Interviewer: This phosphomannomutase from Lacipirellula parvula offers a greasy helix face beside a strand edge dotted with acidic residues. How does a 93-residue minibinder cover both?

The target sequence is: MNAAVATYSVPRTFAELPYTHSWLQICQHAERLGRAEITEFDTNLEGTWLRFECDGYQFSVGECGSRVQLTVNDSDCRAELLVEVTEHFAALLAPHMRHC

The starting binder is: NLLSKKSAFSLIIEENEKLKNIKNLSKGKVTLRELLLIILILAKKRLREVVLMYKDGSTKTIEISRKEFSEIKKIFKEAPKDIKYIKIKRIKR

Predicted complex (target, then binder):
Amino acid sequence: MNAAVATYSVPRTFAELPYTHSWLQICQHAERLGRAEITEFDTNLEGTWLRFECDGYQFSVGECGSRVQLTVNDSDCRAELLVEVTEHFAALLAPHMRHC
Amino acid sequence: NLLSKKSAFSLIIEENEKLKNIKNLSKGKVTLRELLLIILILAKKRLREVVLMYKDGSTKTIEISRKEFSEIKKIFKEAPKDIKYIKIKRIKR
């Protein structure tokens, strides 16, 4: 009998945004996501990460080079929530600049 | 020896500005002043703990209230370069 394969939900990176604002501003902006609760802020020489819980999922806003990655702890998280989180942080980090 | 509220506030702001450029913790991406402000913002909503790990491997965990915020400010002023990382966590039981 095969042992049941433990299917672990691998963290899923679902967006990358430019790092255009300070971590203080990122944290303040995360507080404005109404259904979210910030669970952890972690900083060291390796990088900086903000973690929050929303709708039972754990999200992370993490430093990746010159960008910020958005990650969710469970790849089964519904697409509508991922879009909502992405749009929230993009409103701060990636506002559009247009010359028309 | 009368201090206005504005004068006391200005002294607090000036003291916090001195922490602004200590960069050993995050290669300058998060200053110690910014960390103090982040701690303050996060502690408004929920009980928080701050975990400090020092370069010698020891750790200190501080549950945040107004009094303990002063303790963290003191640690940042006295030995900021000894800190390897900082975590600010929600307290869950």
């Amino acid at each position: 009998m095969n042992a049941a394969v433990a299917t672990y939900s691998v963290p899923r990176t679902f967006a990358e945004l430019p790092y255009t604002h300070s971590w203080l501003q990122i944290c303040q902006h995360a507080e404005r996501l109404g259904r979210a609760e910030i669970t952890e802020f972690d900083t060291n020489l390796e990088g900086t990460w903000l973690r929050f819980e929303c709708d039972g999922y754990q999200f992370s806003v993490g430093e990746c080079g010159s960008r910020v990655q958005l990650t969710v702890n469970d790849s089964d998280c519904r697409a509508e929530l991922l879009v909502e989180v992405t749009e929230h942080f993009a409103a701060l980090l990636a506002p559009h600049m247009r010359h028309c | 020896n009368l201090l206005s509220k504005k004068s006391a506030f200005s002294l607090i702001i000036e003291e916090n500005e001195k922490l602004k450029n200590i960069k050993n913790l995050s290669k300058g991406k998060v200053t110690l002043r910014e960390l103090l402000l982040i701690i303050l913002i996060l502690a408004k909503k929920r009980l928080r703990e701050v975990v400090l790990m020092y370069k010698d491997g020891s750790t200190k965990t501080i549950e945040i209230s107004r009094k303990e915020f002063s303790e963290i400010k003191k640690i940042f002023k006295e030995a900021p370069k000894d800190i390897k990382y900082i975590k600010i966590k929600r307290i869950k039981r």

Designer: Its second helix lies against target W23, L24, C27 and F41, while its third strand pairs with the target's exposed backbone. All structures and binding effects here are computed, not measured. Each trial mutates the running best, and only improvements carry forward.

Interviewer: How do L to A at position 25, K to R at 27 and R to M at 46 affect recognition?

Designer: Predicted recognition is essentially unchanged. Loop residue 25 gives up contacts with target T43 and L45, but R27 hydrogen-bonds to T43 and M46 meets target E37, perhaps compensating.

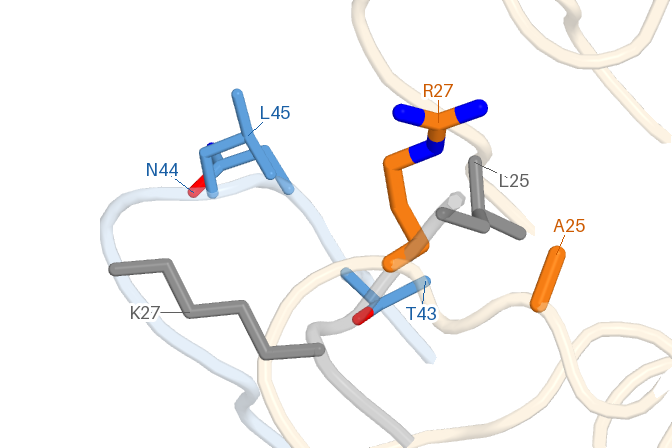
Mutations 25 L to A and 27 K to R by target T43, N44 and L45, with old side chains gray, new ones orange and target residues blue. Here and below, any dashes link polar atoms that lie close in one sampled model; some don't hold up in repeat predictions, and the text doesn't count them.

Interviewer: What's the outcome of N to Y at position 24, L to R at 35 and K to R at 89?

Designer: A large predicted reduction, with no reliable binding arrangement. All three originals only graze the target. Putting charge on the second helix near target F41 may be costly, but no contacts confirm that.

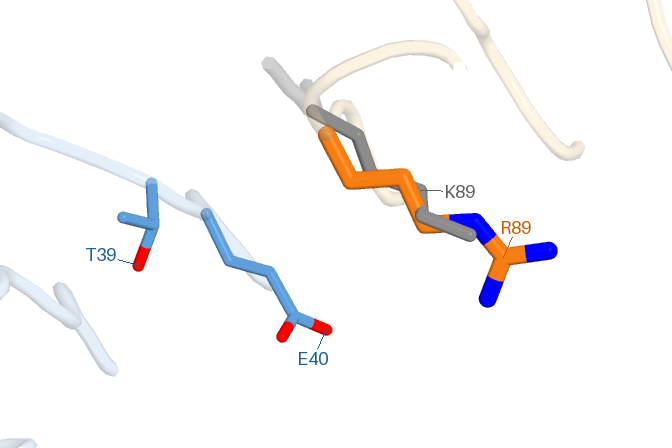
Mutation 89 K to R near target T39 and E40.

Interviewer: Would E to D at position 34, I to W at 38 and R to V at 48 strengthen the grip?

Designer: No, the modelled grip is much weaker. Binder I38 nestles among target W23, L24, C27 and F41. Tryptophan loses the first two and reaches target I38 instead, suggesting it is too bulky. D34 touches target L24, and position 48 stays clear.

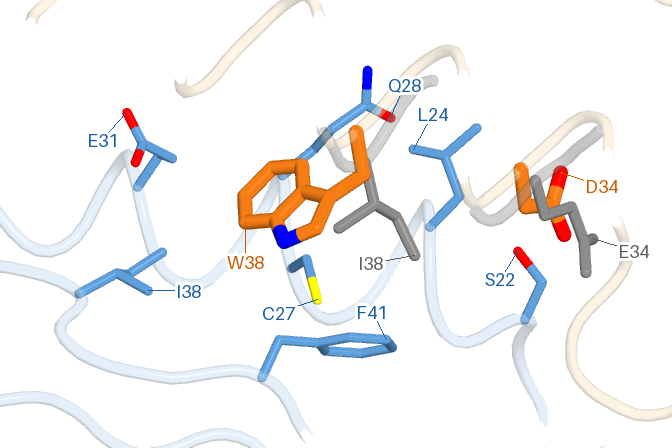
Mutations 38 I to W and 34 E to D around target L24, C27 and F41.

Interviewer: How does recognition respond to K to Q at position 45, K to I at 77 and K to R at 89?

Designer: Predicted recognition improves, making this the running best. On the second helix, K45 merely rests against target E31, whereas glutamine's amide also hydrogen-bonds to it. That may help, though nothing isolates it. I77 is off the interface, and R89 still only skims target T39 and E40.

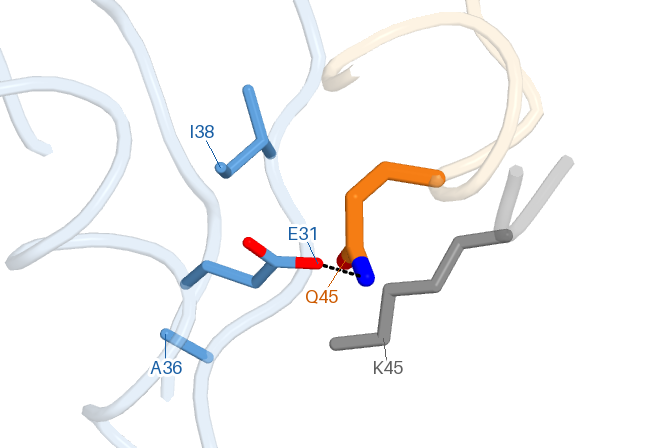
Mutation 45 K to Q beside target E31, A36 and I38.

Interviewer: What comes of Y to R at position 85, I to Y at 86 and R to E at 90?

Designer: A large computed reduction. Binder R90's salt bridge with target E37 gives way to two neighbouring negative charges, a likely penalty. R85 gains a salt bridge with target D42, and Y86 keeps the backbone bond to target T43, but these don't rescue it.

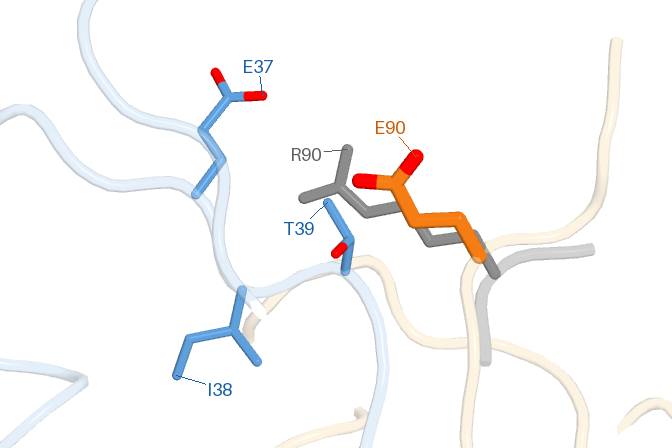
Mutation 90 R to E near target E37, I38 and T39.

Interviewer: Would V to E at position 30, L to A at 42 and Y to Q at 85 tighten binding?

Designer: No, predicted binding falls sharply. Binder L42 covers target I38 and F41, which alanine cannot reach. E30 hydrogen-bonds to target W23's backbone but brings charge to a greasy patch. Either could outweigh Q85's new hydrogen bond to target D42.

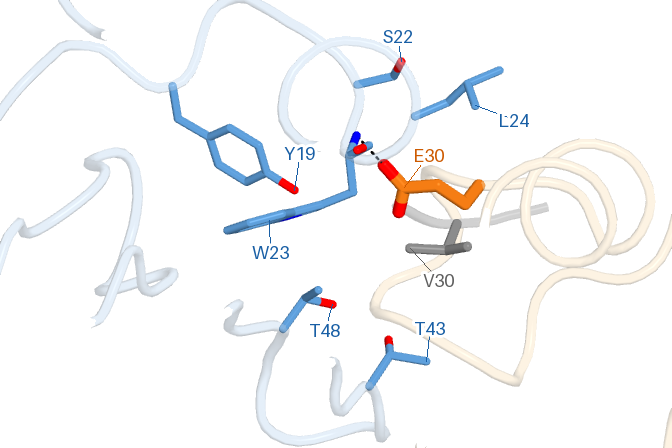
Mutation 30 V to E near target Y19, W23 and L24.

Interviewer: What happens to recognition with I to L at position 41, R to V at 46 and L to Y at 47?

Designer: Modelled recognition suffers badly. In the running best, loop residue L47 lies across target I38, T39 and E40, and tyrosine abandons them. V46 forfeits a salt bridge with target E37. These losses probably outweigh L41's extra contacts along the target helix.

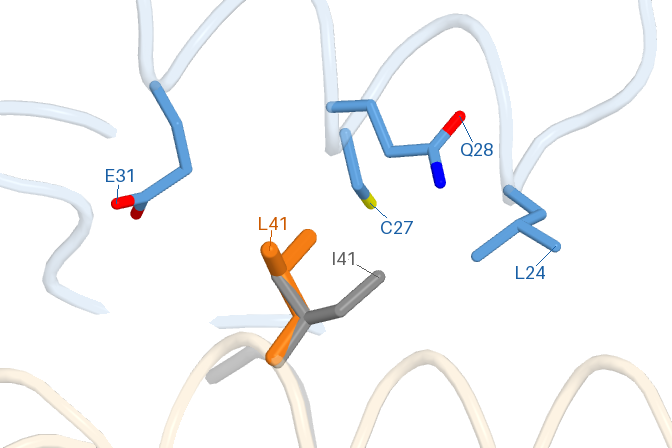
Mutation 41 I to L against target C27, Q28 and E31.

Interviewer: What's the result of L to Q at position 37, Y to Q at 85 and K to I at 87?

Designer: A predicted improvement, and the new running best. Q37 keeps touching target L24. On the third strand, Q85 adds a hydrogen bond to target D42, while I87 stays against target E40 without lysine's salt bridge. Binder S26 also gains bonds to target N44 and T48. Q85 appeared in a losing trial too, so the credit stays with the combination.

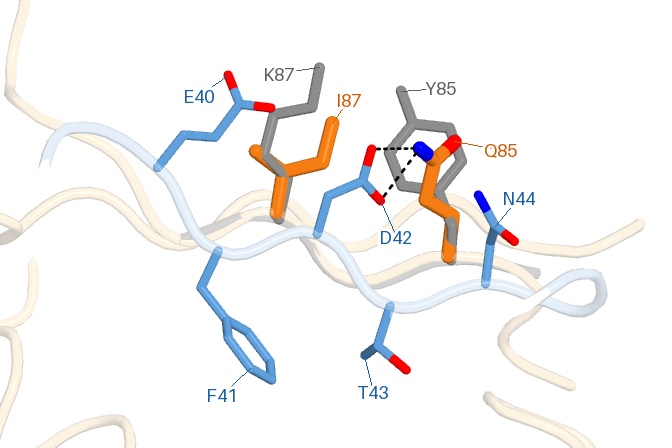
Mutations 87 K to I and 85 Y to Q along target E40, D42 and N44.

Interviewer: Would L to E at position 11, K to P at 20 and S to T at 58 firm up the grip?

Designer: No, predicted binding stays roughly level. None touches the target before or after, although binder L25 and S26 shed some contacts.

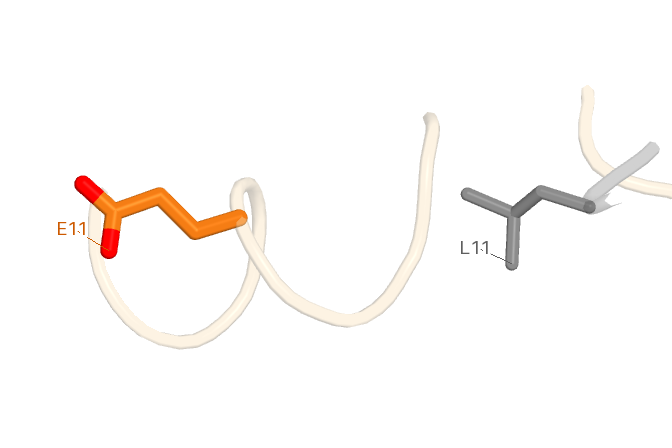
Mutation 11 L to E, with no target residue close enough to draw.

Interviewer: How is recognition affected by Q to E at position 45, I to Q at 86 and I to K at 88?

Designer: Computed recognition suffers greatly, and no dependable complex emerges. Plausibly, E45 repels target E31 and K88 puts charge where isoleucine covered target F41. Both isoleucines also supplied backbone pairing with the target strand.

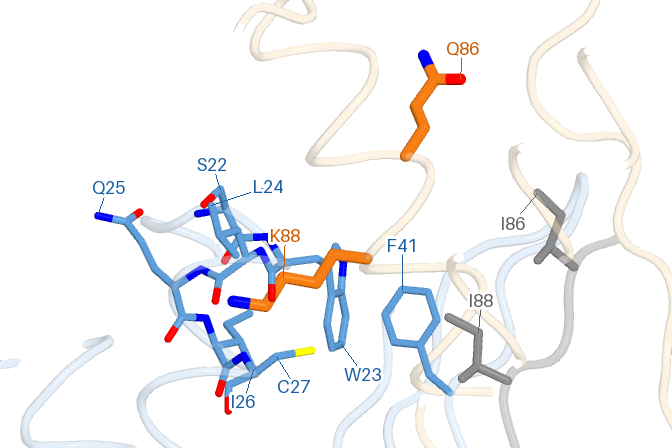
Mutations 88 I to K and 86 I to Q on the earlier pose, near target W23, L24 and F41.

Interviewer: What follows from V to L at position 30, L to N at 47 and I to Y at 87?

Designer: A large predicted reduction. L30 leaves target W23, and polar N47 loses the target strand. Y87 hydrogen-bonds to target E40, but that seems a poor trade for the lost nonpolar contacts.

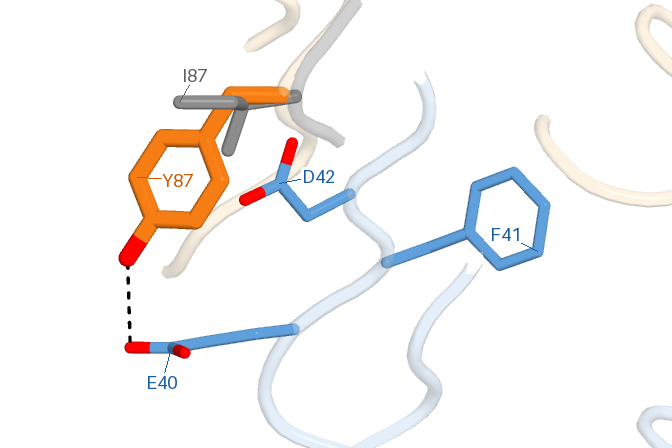
Mutation 87 I to Y beside target E40, F41 and D42.

Interviewer: Would S to I at position 26, K to R at 29 and L to M at 47 strengthen binding?

Designer: No, the predicted grip weakens. I26 loses serine's bonds to target N44, T48 and E63, and R29 stays on target Y19 without lysine's salt bridge to E63. Flexible, nonpolar M47 preserves leucine's contacts. Which change matters is unresolved.

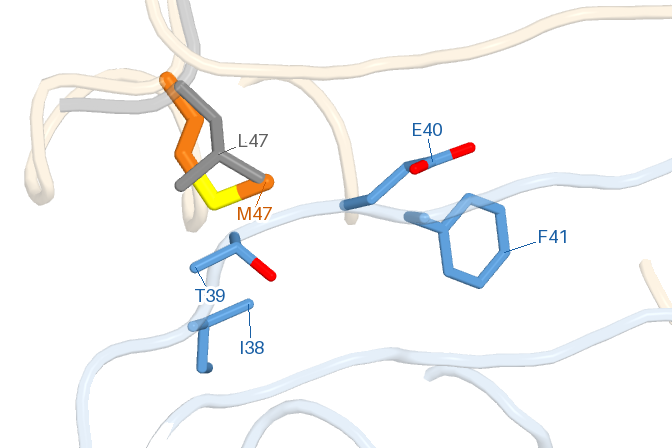
Mutation 47 L to M against target I38, T39 and E40.

Interviewer: What do L to I at position 25, S to A at 26 and L to F at 47 do to recognition?

Designer: Modelled recognition drops steeply. I25 shifts from target N44 to T43, and A26 loses serine's hydrogen bonds. F47 leaves the target strand, as tyrosine did, suggesting that rings fit poorly there.

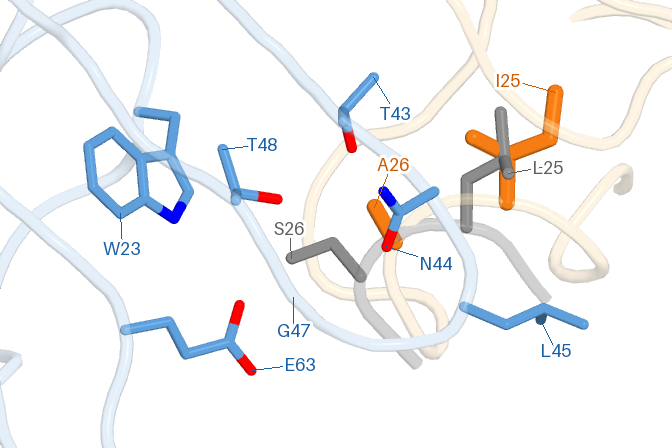
Mutations 26 S to A and 25 L to I near target T43, N44 and T48.

Interviewer: What's the outcome of N to D at position 24, E to P at 34 and L to K at 47?

Designer: A large expected reduction. K47 loses the target strand despite the acids nearby. Proline loosens contact with target L24 and may distort the second helix, while D24 drops an already faint contact.

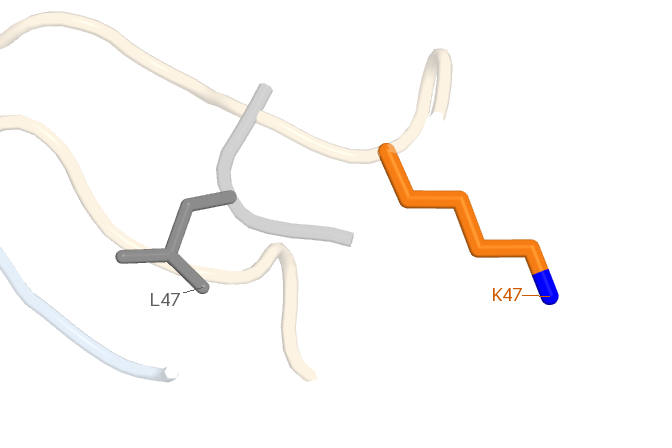
Mutation 47 L to K, with no target residue near enough to show.

Interviewer: Would K to F at position 29, L to F at 47 and K to L at 84 improve the grip?

Designer: No, predicted binding is far weaker, and the binder shifts. F29 cannot form the salt bridge with target E63, F47 again loses contact, and L84 touches target L45 without the former backbone bond. All three may contribute.

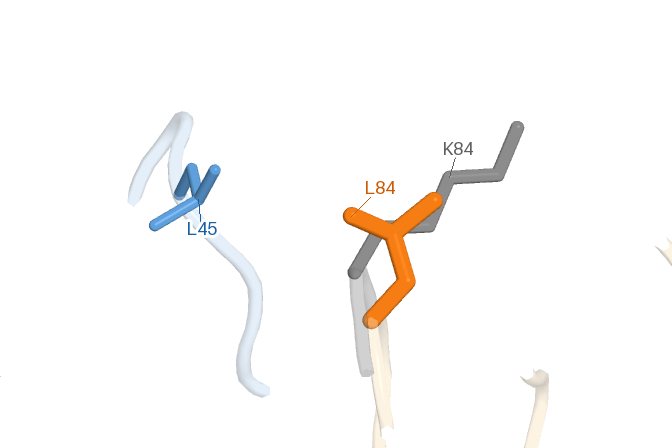
Mutation 84 K to L beside target L45.

Interviewer: How do S to L at position 26, Q to K at 45 and R to K at 89 affect recognition?

Designer: Predicted recognition looks about the same. L26 loses serine's contacts, K45 loses the hydrogen bond to target E31, and K89 remains peripheral. The contacts don't explain this tolerance, but it suggests that neither S26 nor Q45 is essential.

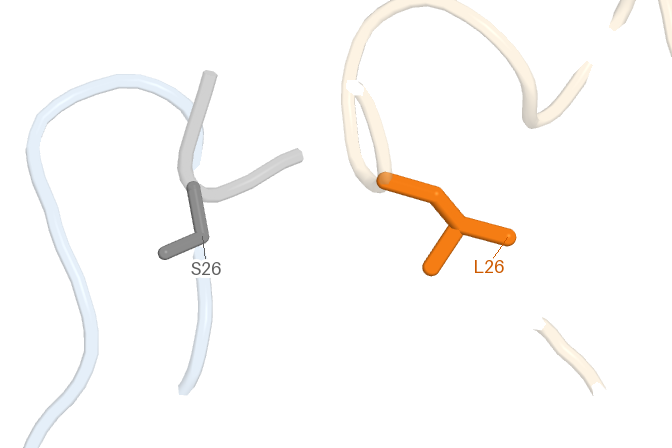
Mutation 26 S to L, with no target residue within drawing range.

Interviewer: Which design comes out best?

Designer: The one carrying Q37, Q45, I77, Q85, I87 and R89. It is predicted to bind far better than the start, with a confidently modelled interface.

Its sequence is: NLLSKKSAFSLIIEENEKLKNIKNLSKGKVTLRELLQIILILAKQRLREVVLMYKDGSTKTIEISRKEFSEIKKIFIEAPKDIKQIIIRRIKR

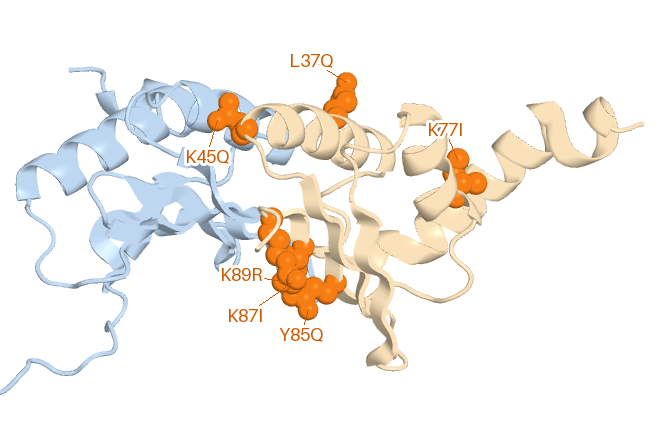
The final complex, with the target pale blue, the binder pale orange and mutated side chains as orange spheres.

Interviewer: So what does this target want?

Designer: With mutations always grouped, individual preferences are inferences. The predictions favor medium-sized aliphatic side chains at binder positions 30, 38, 42, 47 and 88, covering target W23, L24, C27, I38 and F41. Every trial replacing L47 fares worse, least so with methionine, which alone keeps its contacts.

They also favor backbone pairing through binder positions 84, 86 and 88, with R90 facing target E37. Glutamine suits 45 and 85, and serine at 26 and lysine at 29 suit target E63, though several of these polar contacts look dispensable. Avoid rings at 38 and 47, truncation at 42, charge in the greasy patch, and acids facing target E31 or E37.